Client: The target is a carboxypeptidase regulatory-like domain-containing protein from Treponema.

Target sequence: MRTSKFFLIILSALFFSCASTKFEGKAVLTGRVCDTDGKPVPNYHINAGIGLNAITDAGGVFVIRDLPAGNYVISGSGDGWCSTEQEVSFYDRKSIVCIEVESLESILPQIESFIKEKNYSAAKKLLYKSKKLNESNAIFNCYKQLIAYCSSPSSKHEKAFLASLEGF

Starting minibinder: SRARREFRQASIDEVRDIIGQFRTLRNEIANGGGLSGADIAESNRQIDELVAKSLVIIRQVIAANAADKRAQQ

Backbone model:
């Protein structure tokens, strides 16, 4: 009889906690952005749709106020960081969105090593691992076009690569 | 700023020059029917150096742009 009452109390608390946090209107979405080592990522730009923007603070924390319940595609970007994209179901006002991002400092040397080894398939695969649906990232486009040029030199690929440098 | 634009343009121009050298070396390999294995190996070594140099310049432009954006904030 020593653990049954304790188990029932814990189960009841969990049940009540879940029921009290659901919502159908609007609430504040809170999230955190961390690197692959768990360190906070400040100044990371978050977008959850038109007019739904935030920027992470020194602790890697962001908030989006007055957000309706629903499903979102949350995108992120920041100088020195790979872009991110994450599907989020926002129906619990206590939910915390967690975004993990890899630094460009970590990934670019690996891509360059593959290029120097003439392993263009691995370089492209690694580059696209960091890509989001939007190809407007100037760094992403520059490395994409450099890989294409090195793997298949031509006037077309040369022109595309040199044009990609204008995006900086 | 003007300094940032000039550095970026100079870096792009340097990469254009590198790509021109790359194209010349590849054309020489493709059109040089009498090239020795040593000549081909040297041309391929020079191409590898040009790729490495381009990567250095690109990383320098990335670093400069990041510094500019921090200065504008």
């Amino acid at each position: 009889m020593r653990t049954s009452k304790f188990f029932l109390i814990i189960l009841s608390a969990l049940f009540f906690s879940c029921a009290s946090t659901k919502f159908e209107g609007k609430a504040v979405l809170t999230g955190r952005v961390c690197d692959t080592d768990g360190k906070p990522v400040p100044n990371y730009h978050i977008n959850a749709g038109i007019g739904l923007n935030a920027i992470t603070d020194a602790g890697g924390v962001f908030v989006i106020r007055d957000l309706p319940a629903g499903n979102y595609v949350i995108s992120g970007s920041g100088d020195g960081w790979c872009s991110t994209e994450q599907e989020v179901s926002f129906y619990d006002r206590k939910s915390i969105v967690c975004i993990e991002v890899e630094s460009l400092e970590s990934i670019l040397p690996q891509i360059e090593s593959f290029i120097k080894e003439k392993n263009y398939s691995a370089a492209k695969k690694l580059l696209y691992k960091s890509k989001k649906l939007n190809e407007s990232n100037a760094i992403f486009n520059c490395y994409k076009q450099l890989i294409a040029y090195c793997s298949s030199p031509s006037s077309k690929h040369e022109k595309a690569f040199l044009a990609s440098l204008e995006g900086f | 700023s003007r300094a940032r634009r000039e550095f970026r343009q100079a870096s792009i121009d340097e990469v254009r020059d590198i790509i021109g050298q790359f194209r010349t070396l590849r054309n020489e390999i493709a059109n040089g029917g009498g090239l020795s294995g040593a000549d081909i190996a040297e041309s391929n070594r020079q191409i590898d150096e040009l790729v490495a140099k381009s990567l250095v310049i690109i990383r320098q432009v990335i670093a400069a742009n990041a510094a500019d954006k921090r200065a504008q904030q």

Consultant: Every structure and effect here is predicted, and none rests on binding measurements.

Client: What does swapping the binder's arginine 59 to methionine do? Arg59, on helix 2, lies against target Leu108 and Pro109 and forms a salt bridge with Glu112.

Consultant: Predicted affinity is about unchanged, so the starting design stays. Met59 only grazes target Glu112, and other helix 2 contacts rearrange. The salt bridge seems dispensable.

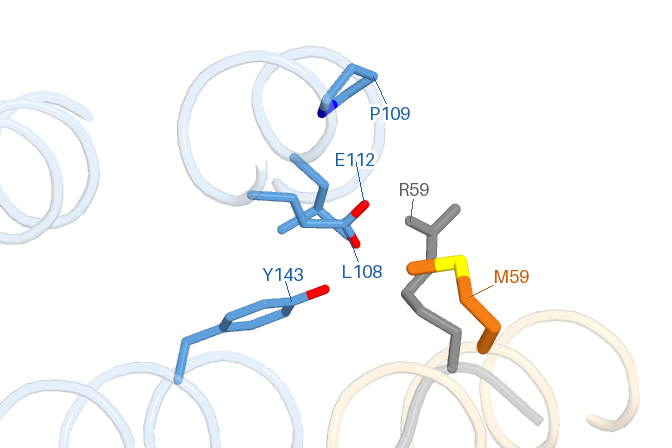
Arginine 59 to methionine, with the old side chain gray, the new one orange, and target Leu108, Pro109, Glu112 and Tyr143 blue. The close-ups each come from a single predicted structure, whose polar contacts are dashed; a bond that most other predictions lack is treated as absent in the text.

Client: And leucine 55 to proline? Binder Leu55, also on helix 2, touches target Glu112, Ile115, Lys116 and Leu146.

Consultant: Predicted affinity falls sharply. Of those partners, Pro55 keeps only Glu112. Proline probably both removes hydrophobic packing and strains the helix.

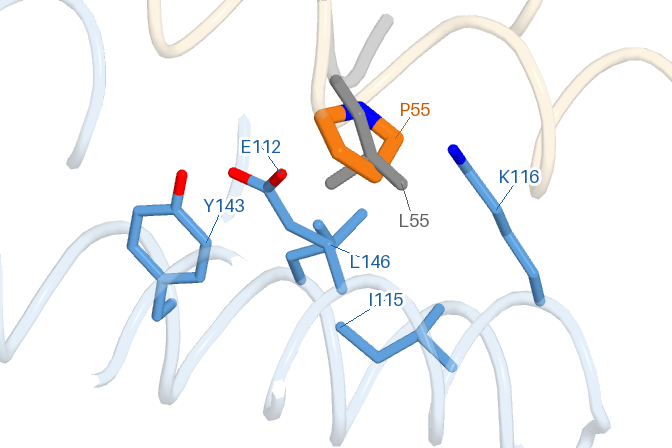
Leucine 55 to proline, with target Glu112, Ile115, Lys116 and Leu146.

Client: What about valine 15 to tyrosine with alanine 52 to tryptophan? Binder Val15, on helix 1, meets target Phe161 and Leu165, while Ala52, on helix 2, brushes target Lys116.

Consultant: This mutant is a far poorer predicted binder. Tyr15 keeps both partners and Trp52 rests against target Lys116, so the contacts don't explain it. Either bulky ring might crowd the interface.

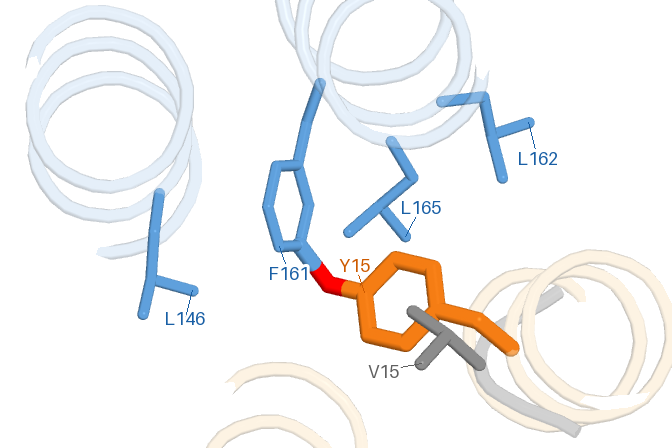
Valine 15 to tyrosine, with target Leu146, Phe161, Leu162 and Leu165.

Client: How does arginine 23 to tyrosine fare? Binder Arg23, on helix 1, lies along target Glu158 in a salt bridge.

Consultant: The calculation strongly disfavors it. Tyr23 loses Glu158 and only skims target Tyr149, which suggests the charge pair matters.

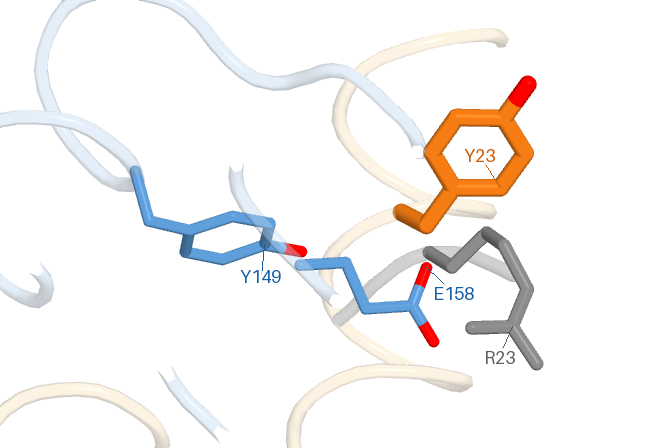
Arginine 23 to tyrosine, with target Tyr149 and Glu158.

Client: What of valine 15 to serine plus arginine 23 to valine? The old residues touch target Phe161 and Leu165, and Glu158, respectively.

Consultant: Predicted affinity drops steeply. The binder cannot be placed reliably, so its new contacts are unknown. Losing hydrophobic contact and a charge pair together is a plausible cause.

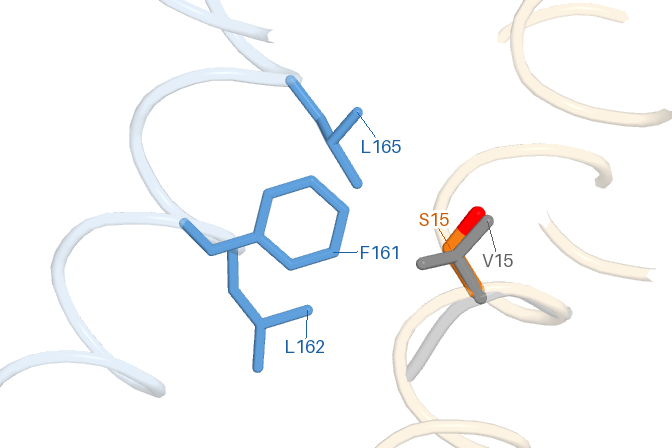
Valine 15 to serine, overlaid on the earlier design's pose, with target Phe161, Leu162 and Leu165.

Client: And arginine 23 to proline, again replacing the partner of target Glu158?

Consultant: That swap is predicted to diminish binding. Pro23 makes no lasting target contact, and binder Ile19 loses target Tyr149. The missing salt bridge and a disturbed helix may both contribute.

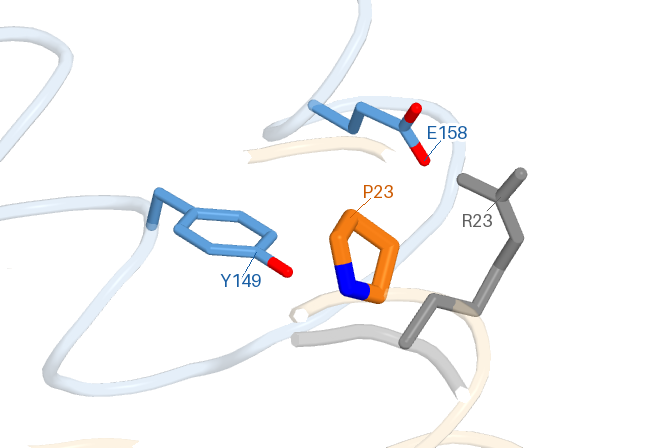
Arginine 23 to proline, with target Tyr149 and Glu158.

Client: What about arginine 23 to asparagine with arginine 59 to serine? These arginines pair with target Glu158 and Glu112, respectively.

Consultant: It is a poorer predicted binder, so the start remains the best design so far. Asn23 hydrogen-bonds to target Tyr149 and Glu158, and Ser59 to target Glu112. Since methionine is tolerated at 59, the lost charge at 23 is the likelier cause, though this mutant doesn't isolate it.

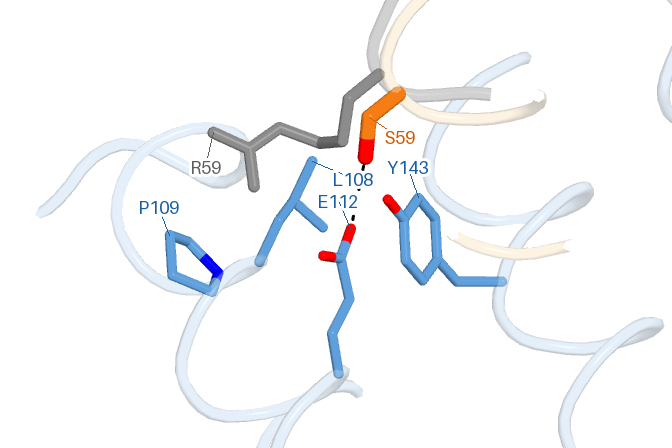
Arginine 59 to serine, with target Leu108, Pro109, Glu112 and Tyr143.

Client: How about arginine 4 to phenylalanine? Binder Arg4, early in helix 1, has no stable partner on the target.

Consultant: Predicted affinity rises, and this becomes the best design so far. Phe4 sits against target Phe168, probably adding favorable aromatic packing. Binder Arg8 gains a hydrogen bond to the backbone of target Glu166, while binder Arg16 loses its salt bridge to that residue.

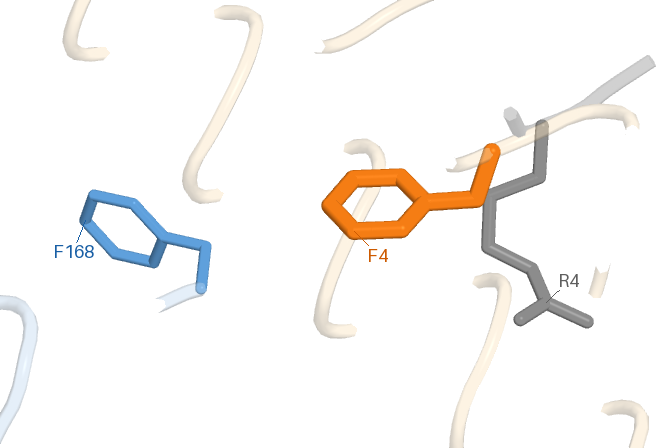
Arginine 4 to phenylalanine, with target Phe168.

Client: With Phe4 carried forward, what does leucine 55 to aspartate do? Leu55 now touches target Glu112, Lys116 and Leu146.

Consultant: The calculation disfavors it. Asp55 forms a salt bridge with target Lys116 but loses Leu146 and sits near the negative Glu112. The binder shifts, and its Phe4 leaves target Phe168. Repulsion and lost packing likely outweigh the new bridge.

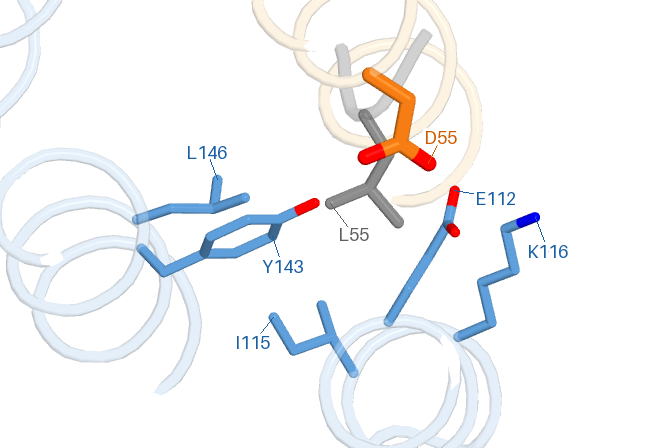
Leucine 55 to aspartate, with target Glu112, Lys116 and Leu146.

Client: And leucine 55 to glutamate with lysine 69 to tyrosine? Leu55 has those same partners, while binder Lys69, on helix 2, has no persistent contact in this design.

Consultant: Predicted affinity falls a long way. Glu55 likewise pairs with target Lys116 beside the like-charged Glu112, and the binder shifts again. Tyr69 finds no stable partner. The acid is the likelier culprit, but the swaps aren't separated.

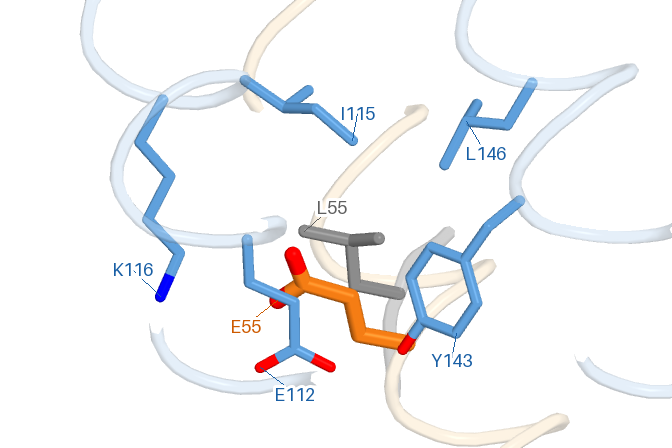
Leucine 55 to glutamate, with target Glu112, Lys116 and Leu146.

Client: What about arginine 59 to glutamate? Here binder Arg59 touches target Leu108 and pairs with Glu112.

Consultant: Predicted binding is about level, and the swap isn't kept. Glu59 rests against target Glu112 despite their like charges. The contacts don't explain why that is tolerated here, but position 59 again looks permissive.

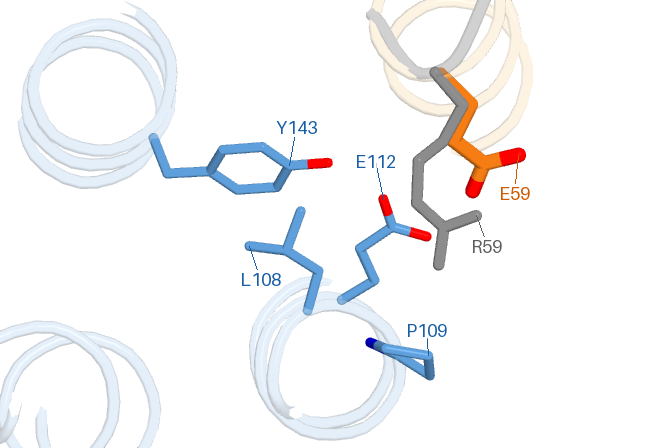
Arginine 59 to glutamate, with target Leu108, Pro109 and Glu112.

Client: And phenylalanine 4 to serine, where the binder's ring meets target Phe168?

Consultant: This is a poorer predicted binder. Ser4 holds no contact, and binder Arg8 lets go of target Glu166. Serine is probably too small and polar to replace the ring, so Phe4 stays.

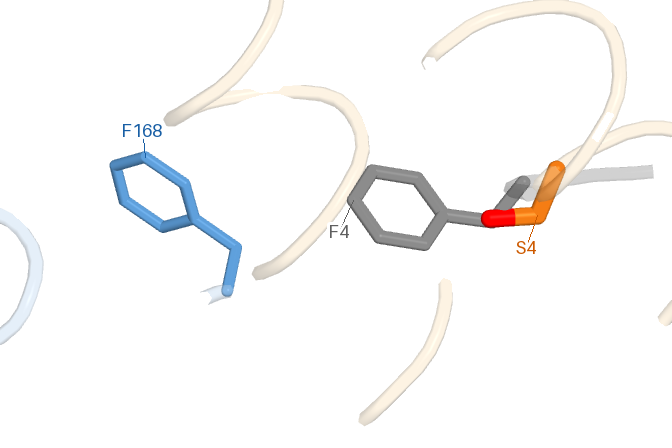
Phenylalanine 4 to serine, with target Phe168.

Client: What of arginine 16 to aspartate with phenylalanine 22 to glutamine? On binder helix 1, Arg16 touches target Leu162 and Phe22 touches target Tyr149.

Consultant: Together they are predicted to boost binding, and both join Phe4 in the best design so far. Asp16 still meets Leu162, and Gln22 hydrogen-bonds to Tyr149. Binder Arg26 gains a salt bridge with target Glu158, while binder Ile19 and Val51 regain target Phe161 and Cys150, respectively. The helices may seat better, but neither swap can be credited alone.

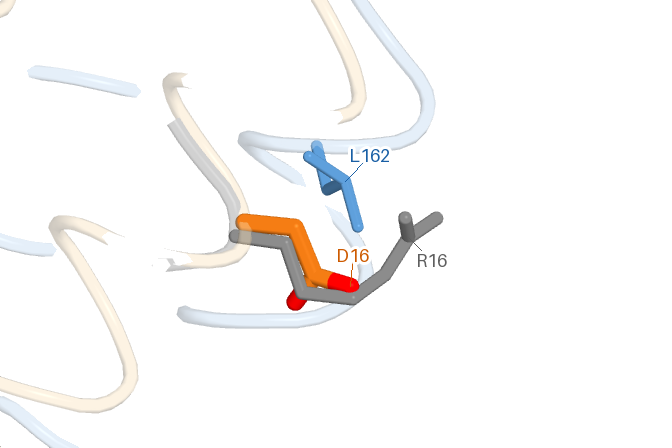
Arginine 16 to aspartate, with target Leu162.

Client: On that design, how does isoleucine 19 to leucine with leucine 55 to aspartate fare? Ile19, on helix 1, touches target Tyr149, Glu158, Phe161 and Leu162, and Leu55 touches target Glu112, Lys116 and Leu146.

Consultant: Predicted affinity falls. Leu19 keeps the same partners, whereas Asp55 retains only the like-charged Glu112. Aspartate is also disfavored there on its own, so it probably contributes.

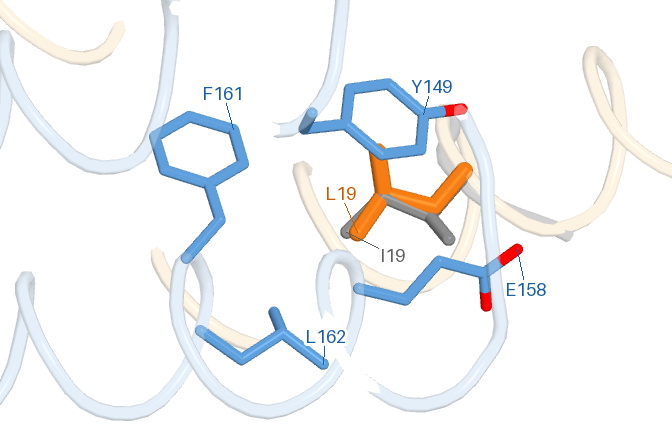
Isoleucine 19 to leucine, with target Tyr149, Glu158, Phe161 and Leu162.

Client: And isoleucine 12 to phenylalanine? Binder Ile12, on helix 1, lies against target Leu162, Leu165 and Glu166.

Consultant: Predicted affinity hardly moves, so Ile12 stays. Phe12 keeps target Leu162 and Glu166 but loses Leu165, and its extra bulk seems to add nothing.

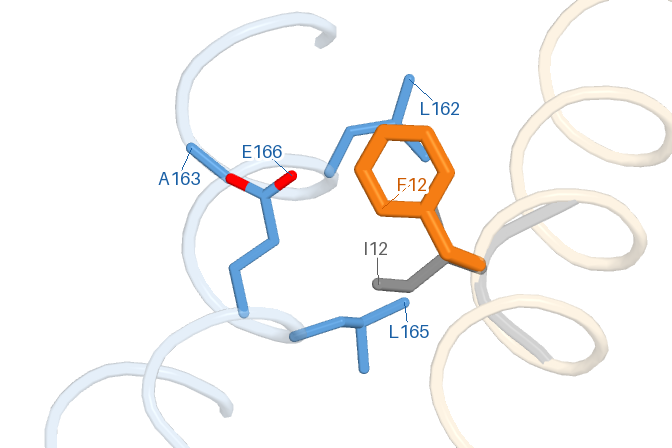
Isoleucine 12 to phenylalanine, with target Leu162, Leu165 and Glu166.

Client: Which design is best overall?

Consultant: The one combining arginine 4 to phenylalanine, arginine 16 to aspartate and phenylalanine 22 to glutamine. It is a far better predicted binder than the start, and its interface is modelled with confidence.

Its sequence: SRAFREFRQASIDEVDDIIGQQRTLRNEIANGGGLSGADIAESNRQIDELVAKSLVIIRQVIAANAADKRAQQ

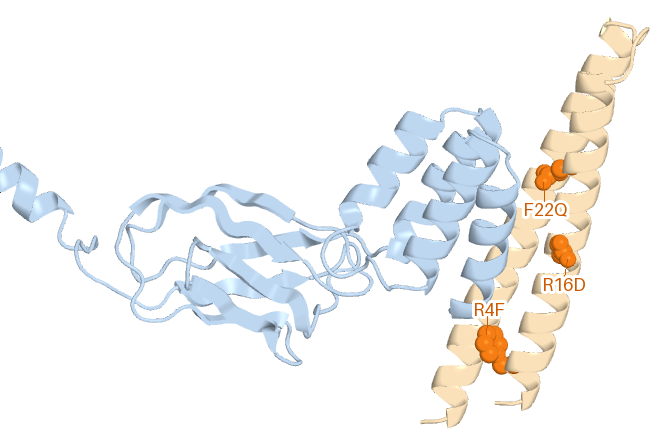
The whole final complex, with the target pale blue, the binder pale orange, and side chains that differ from the start as orange spheres.

Client: So what does this target want from a binder?

Consultant: The predictions favor hydrophobic side chains at binder positions 12, 15 and 19, covering target Phe161, Leu162 and Leu165, along with phenylalanine at 4 against target Phe168 and leucine at 55 reaching target Leu146. Binder Ile58, Val61 and Ile62 extend that surface, though no mutant tests them.

Among polar contacts, they favor arginine at 23 for target Glu158, and the binder combination of Asp16 with Gln22, the latter hydrogen-bonding to target Tyr149. Position 59 tolerates methionine or glutamate, and 12 tolerates phenylalanine.

The calculation argues against proline or an acid at 55, replacing Arg23, and serine at 4. Tyrosine and serine at 15 also look risky, although each appears only alongside another swap.